A phenylalanine on a short helix, near the edge of a β-sheet, was the most distinctive residue of this site on a TOBE domain-containing protein from Clostridioides difficile. The binder was an 81-residue minibinder. All structures and binding outcomes here were predicted, with no experimental affinity measurements behind them.

Target sequence: AITMADKIAILNGGDIMQIGTPEEIYQNPQNLFTAQFIGDTYCFDNGDSILTVRPEYVQIEKSTKENYQGIISNIEFRGNLLRVEIKDKLNENFIISDVSIKEWVNLNLVEGDLVKISIDEKYYLKYPKVKGA

Starting binder: SFKDELARRAREQGVMVMVVSEKDGHWTADVAKANFDGVTDDDLKSVRKAALKLKPSTELILDKRMLKNGNLLIPFEILPN

Structure prediction before any mutation:
Amino acid sequence: AITMADKIAILNGGDIMQIGTPEEIYQNPQNLFTAQFIGDTYCFDNGDSILTVRPEYVQIEKSTKENYQGIISNIEFRGNLLRVEIKDKLNENFIISDVSIKEWVNLNLVEGDLVKISIDEKYYLKYPKVKGA
Amino acid sequence: SFKDELARRAREQGVMVMVVSEKDGHWTADVAKANFDGVTDDDLKSVRKAALKLKPSTELILDKRMLKNGNLLIPFEILPN
């Protein structure tokens, strides 16, 4: 028998936003619509563009009141990882970090802790700010 | 699964997600969709365009009235090898 990988098409308003395998859609959303639709992606405006990063590439570590960037507001067990929700210092946005169980133990973090957030620039996906086209 | 999560998000957000699978030379397409009232002619056009991109030799007949039990059934003609 011949077996082929499933293909997924994300469709919006009569337009094909993206077609690809599940891995392609998740790993490399080709536009902001698709990136936001699959969810769980941290998005922020850098002035020129909208940047996104997946939760597994958002690193956190314990910080001090003088240096923190956010506060852990929720920790969700998801089997092979913990999903950490972080409110930024102004308490206006949520940032999501997915942390392996092994790494979590070493971080010594709990809900309410102050954290510093690190993202390797190479994991950003970049999209234009103008919607459409 | 990731496909199941996308289908759930599609229903919640009014977005259409089409999953196309091939097994043993047969193609099927399942469309996760908003409620029946949310499917437009433009939505069906995009499903046709996506299906043709995946299998250009496929004849595709779309009709809103082919929706059954919350799923869109898309008849494909798949030529045997």

That phenylalanine was the target's F37. The binder's L6, R9 and Q13, on its first helix, gathered around it, together with V15 and V17. The binder's first strand paired with the target's sheet through backbone hydrogen bonds, and its second helix lay near target L11 and I16. Each mutant was made from the best design so far, the incumbent, and compared with it.

The first mutant combined V15W and K49N, and was inferior by the score. The binder's loop residue V15 had rested against target F33 and F37, while K49, on the second helix, hardly reached the target. No reliable binding mode emerged. Tryptophan may have been too large beside those rings, though the two substitutions were not separated.

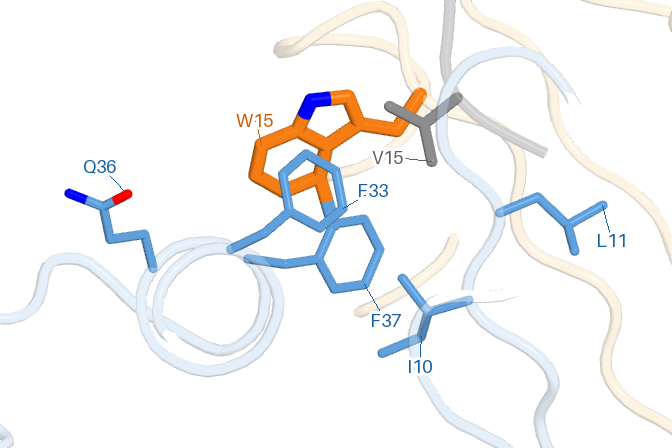
V15W beside target F33 and F37, with the old side chain gray, the new one orange and target residues blue. Each close-up shows one of several predicted models, with close polar atoms joined by dashes; some don't hold up in repeat predictions, and the text doesn't count them.

With R9H, predicted affinity fell. The binder's arginine had lain along target F37 and I38, hydrogen-bonded to the I38 backbone and formed a salt bridge with target D40. The mutant could not be placed with confidence. Histidine is shorter and mostly uncharged, so it probably could not fill all those roles.

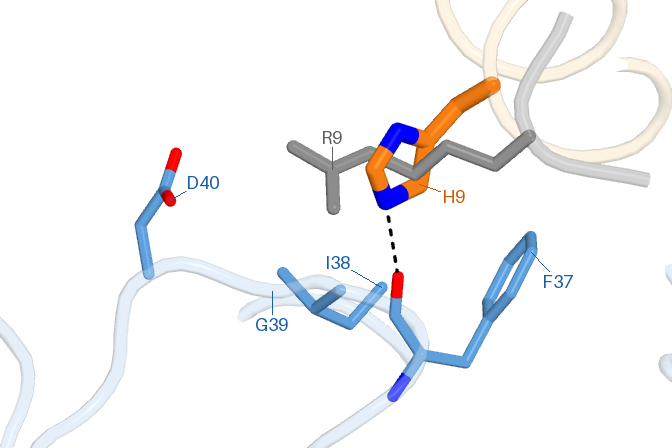
R9H with target F37, I38, G39 and D40.

M16T left the score essentially unchanged, and the incumbent stayed. Like methionine, threonine at this binder strand position touched target L11 and shared a backbone hydrogen bond with it. That bond needs no particular side chain, which may explain the tolerance.

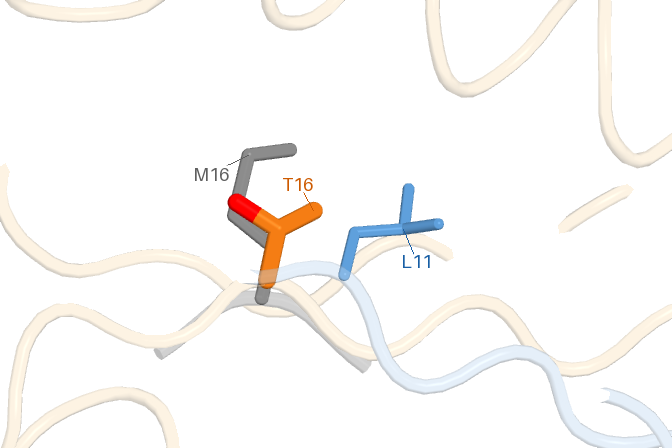
M16T next to target L11.

Together, F2L, V15T, D42N and V47H were predicted to destabilize the complex. The binder's F2 had packed against target P22, I25 and Y26, whereas D42 and V47, on the second helix, only grazed the target. Losing a ring and adding polarity near target F33 and F37 were both plausible costs, but the model was too uncertain to assign blame.

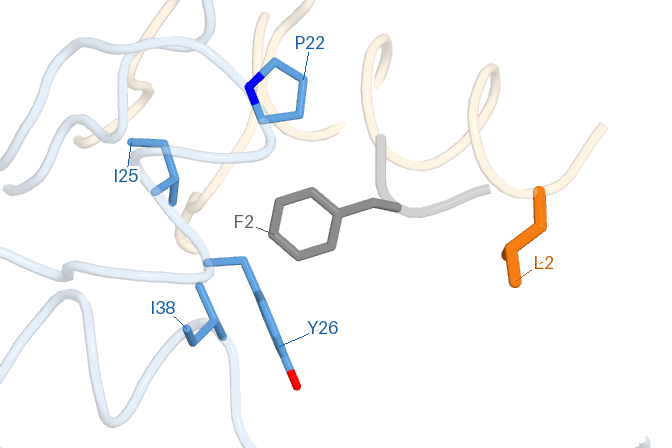
F2L, overlaid on the earlier design's pose, with target P22, I25, Y26 and I38.

The mutant carrying R9L, A10M, K23W and D42N was far inferior by the score, and had no dependable pose. Leucine could not reproduce the salt bridge from binder R9 to target D40. The other three binder positions had made only marginal contact, and their share of the loss was unknown.

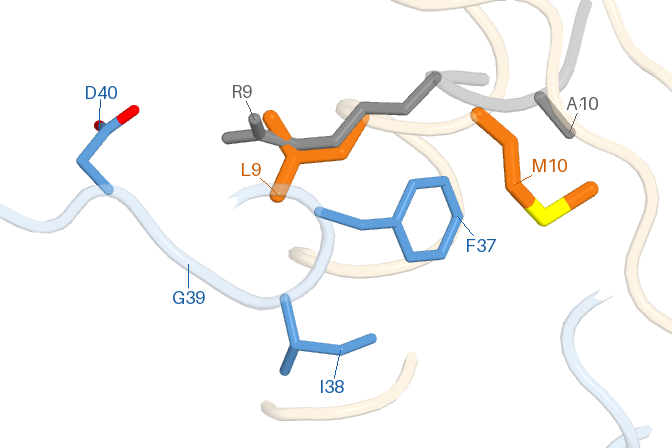
R9L and A10M with target F37, I38, G39 and D40.

Q13W with S21T raised predicted affinity, and this mutant became the incumbent. On the binder's first helix, Q13 had touched only target F37; tryptophan reached F33 and Q36 as well. Binder R9 also gained a hydrogen bond to the target's F37 backbone. On the strand, T21 gave up serine's hydrogen bond to target D6, and a few packing contacts lapsed elsewhere. A broad ring covering an aromatic patch was the likelier source of the gain, although neither substitution was tested alone.

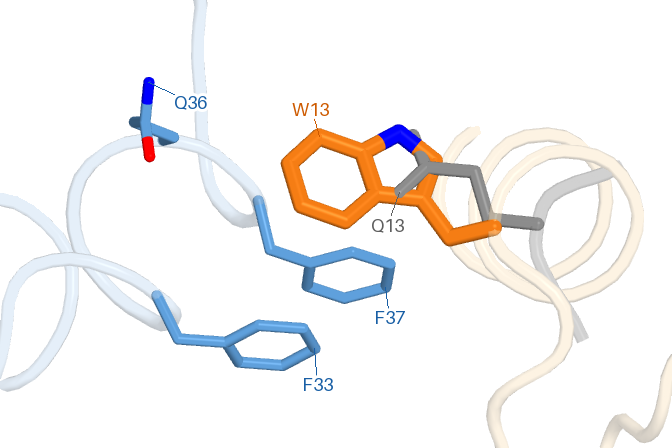
Q13W with target F33, Q36 and F37.

Predicted affinity dropped sharply with A10L and M16W. The binder's A10 had sat just at the edge of target F37, and M16 against target L11. Both side chains grew, so crowding was a reasonable suspicion, but no trustworthy complex was available to confirm it.

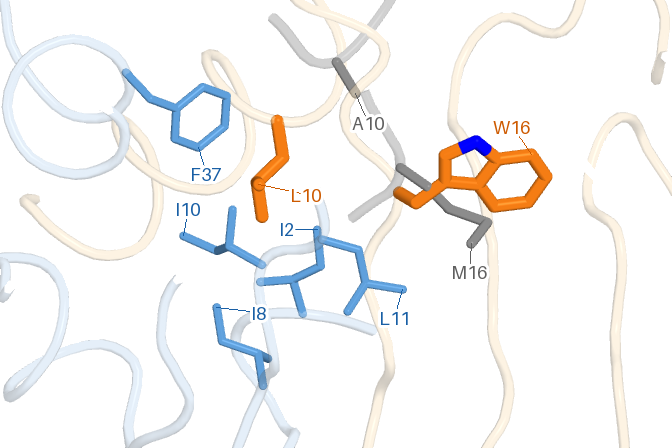
M16W and A10L with target I8, I10, L11 and F37.

A10Y alone was predicted to destabilize the complex severely, and again the binding mode was unresolved. This isolated binder position 10. Alanine's slight contact with target F37 might have looked like room to grow, but a tyrosine ring apparently could not be accommodated there.

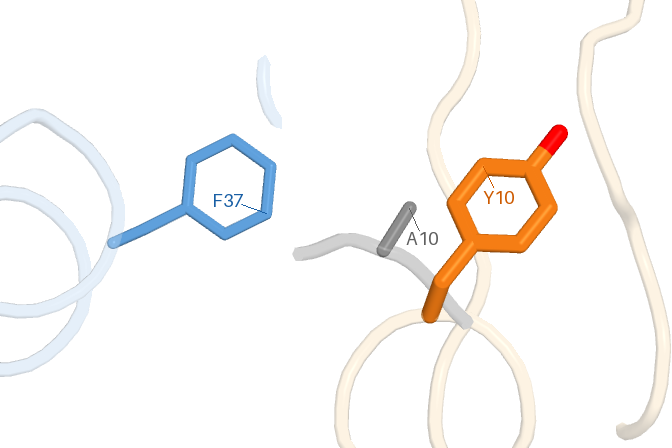
A10Y beside target F37.

R9T paired with A10V was inferior by the score, with no convincing placement on the target. Threonine lacked the length and charge with which binder R9 had reached the target's F37 backbone and D40. Valine added a branch beside target F37, and either change could have contributed.

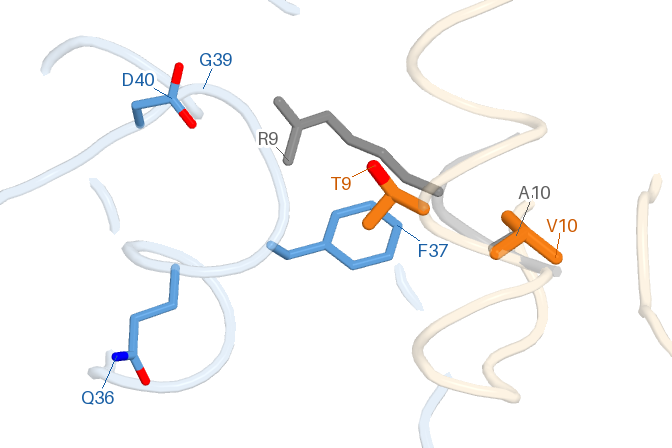
R9T and A10V with target Q36, F37, G39 and D40.

For M16Q, V17W, T21Y and K49H together, predicted affinity fell steeply. Three of these lay on the binder strand that paired with the target, including V17, which had packed against target F37. Large rings might have disturbed that pairing, but the uncertain model could not single out a cause.

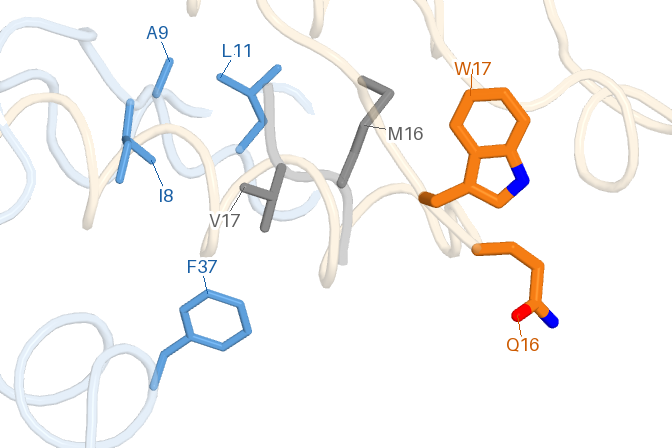
V17W and M16Q, overlaid on the earlier design's pose, with target I8, A9, L11 and F37.

Combining A10V with A50Q gave a mutant far inferior by the score. The binder's A50, on the second helix, had lightly brushed target A9, L11, I16 and I19, a nonpolar surface with little to offer glutamine's amide. No reliable pose was found, and the accompanying change beside target F37 left glutamine's own effect unclear.

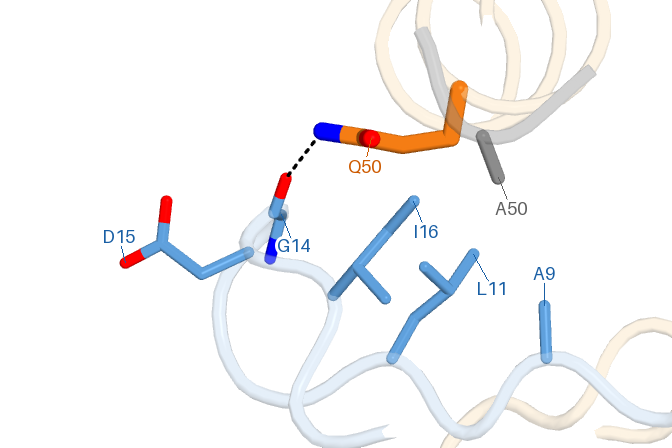
A50Q with target A9, L11, G14, D15 and I16.

V15A, V47I, R48I and A50P were jointly predicted to stabilize the complex, and all four were carried forward. In the binder's loop, alanine drew back from target F33 and F37. On its second helix, I47 now packed against target L11 and P50 against target I19, while position 48 made no steady contact before or after. Binder M16 and K53 lost some packing, and F2, L6 and T21 gained some. A smaller loop residue and closer nonpolar contacts may have helped the binder settle, but credit belonged to the set.

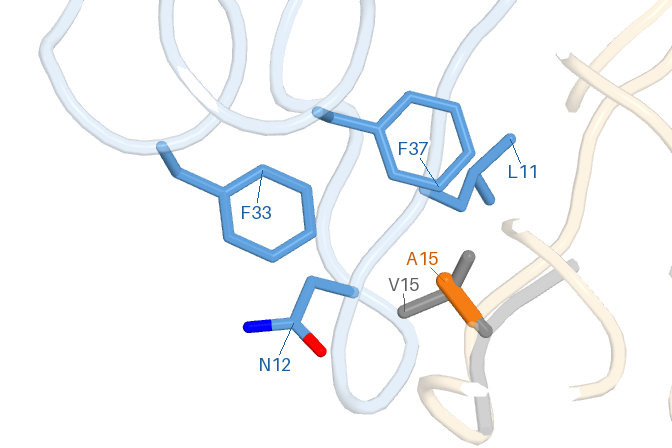
V15A with target L11, N12, F33 and F37.

M16L with V19N made no appreciable difference to predicted affinity and was not kept. On the binder's strand, leucine preserved the backbone bond to target L11 and restored side-chain contact with it. V19 had rested on target I2 and D6; asparagine hydrogen-bonded to target D6 and the K7 backbone, and touched I8. The new bonds brought no net gain, perhaps because polar groups must shed water to form them.

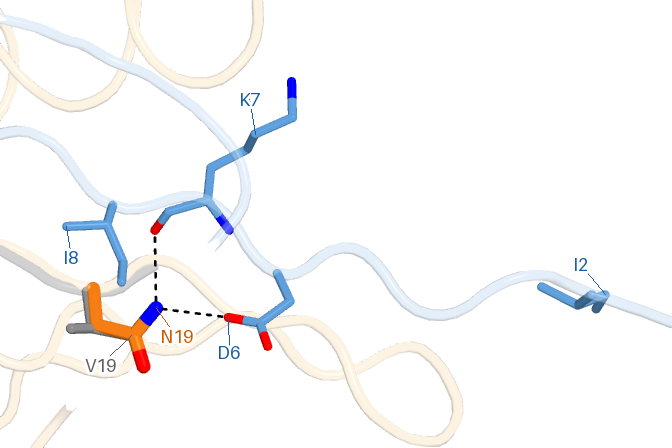
V19N with target I2, D6, K7 and I8.

F2Y proved superior by the score and became the incumbent. Near the start of the binder's first helix, phenylalanine had packed among target I8, P22, Y26 and I38. Tyrosine kept only the I38 contact, but added a hydrogen bond to that residue's backbone. Binder A10 and A15 also closed onto target F37 and F33, respectively. The hydroxyl plausibly anchored the helix in a better position, outweighing the lost packing.

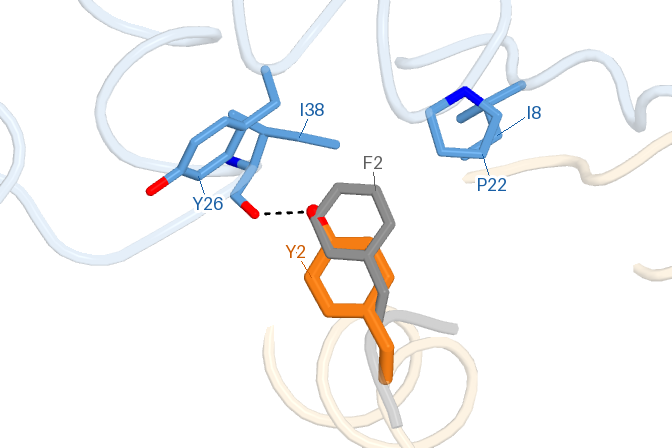
F2Y with target I8, P22, Y26 and I38.

V19R lowered predicted affinity. The binder's valine had simply touched target D6, whereas arginine formed a salt bridge with it and packed against target I8. However, binder Y2 lost its hydrogen bond to target I38, and binder A10 and A15 lost their packing on the target's phenylalanines. The attractive local pairing seemed to come at the expense of the fit elsewhere.

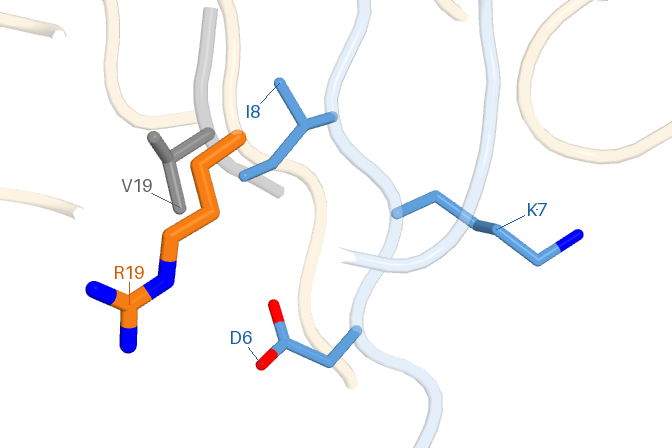
V19R with target D6, K7 and I8.

With T21R, the score held about level, so threonine was retained. In this incumbent, binder T21 both touched and hydrogen-bonded to target D6. Arginine made a salt bridge there and a hydrogen bond to the target's A1 backbone. At this end of the strand, competition from water and the cost of ordering a long side chain may have offset those gains.

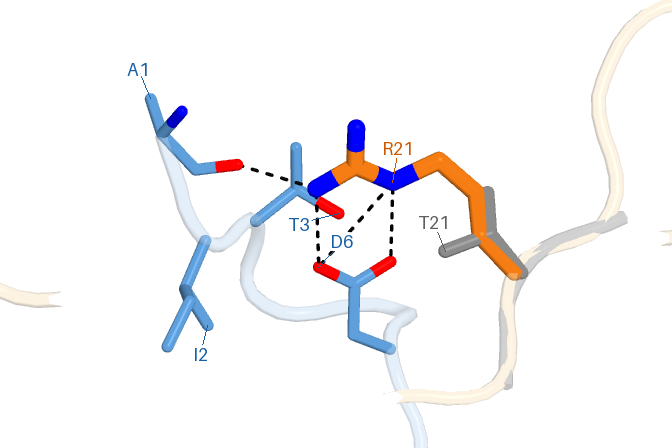
T21R with target A1, I2, T3 and D6.

A10R with S46P was predicted to destabilize the complex greatly, and left no credible binding mode. Binder A10 had been packed against target F37, while S46 only skimmed target I16. Arginine brought bulk and charge to a nonpolar contact, and proline could have distorted the binder's second helix; their effects were not separable.

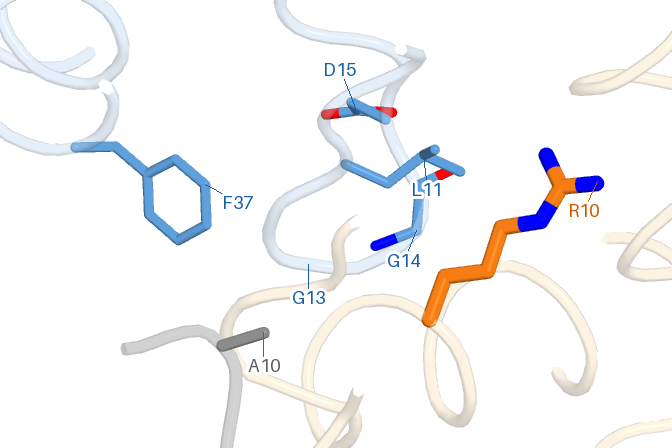
A10R, overlaid on the earlier design's pose, with target L11, G13, G14, D15 and F37.

On its own, A10V caused a large fall in predicted affinity. Valine still packed against target F37, but binder Y2 lost its hydrogen bond to target I38, A15 shifted from target F33 to F37, and P50 lost contact with target I19. Even two extra methyl groups apparently unsettled the wider interface, and valine also suits a helix less well than alanine. This agreed with the lower score of every mutant that had enlarged position 10.

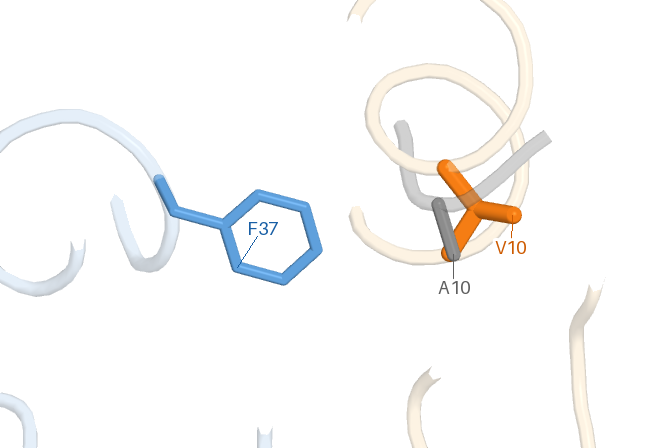
A10V beside target F37.

The best design was therefore the one completed by F2Y, which also carried Q13W, V15A, S21T, V47I, R48I and A50P. It was far superior to the start by the score, and its interface was modelled with confidence.

Final binder: SYKDELARRAREWGAMVMVVTEKDGHWTADVAKANFDGVTDDDLKSIIKPALKLKPSTELILDKRMLKNGNLLIPFEILPN

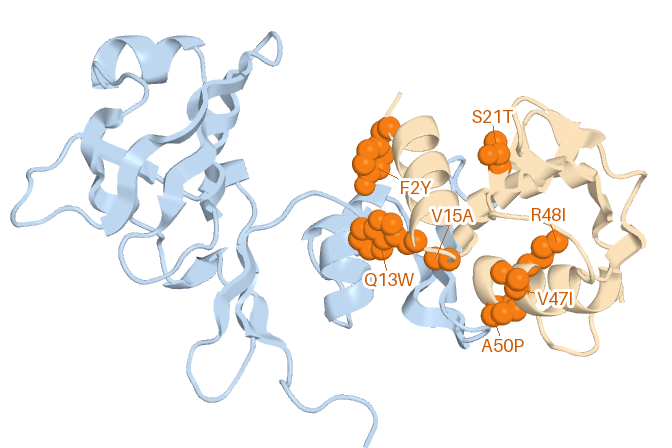
The final complex, with the target pale blue, the binder pale orange and side chains that differ from the start as orange spheres.

For this target, the predictions favored a close nonpolar fit around its F33, F37 and I38, secured by a few polar anchors. On the binder, that meant tyrosine at position 2 to bond with the target's I38 backbone, and arginine at 9 to reach the target's helix backbone and D40. It also meant alanine at 10, with L6 and V17 flanking target F37. Tryptophan at binder position 13 and alanine at 15 accompanied gains, though neither was isolated.

Binder positions 16, 18 and 20 paired through their backbones with target L11, A9 and K7, and position 16 tolerated methionine, threonine or leucine. On the binder's second helix, the favored design placed nonpolar I47 against target L11, and P50 and A51 against target I19. The predictions argued against enlarging binder position 10, replacing R9, or putting arginine at 19. Additional polar bonds to target D6 brought no predicted advantage, and a new contact was best judged by what happened to the rest of the interface.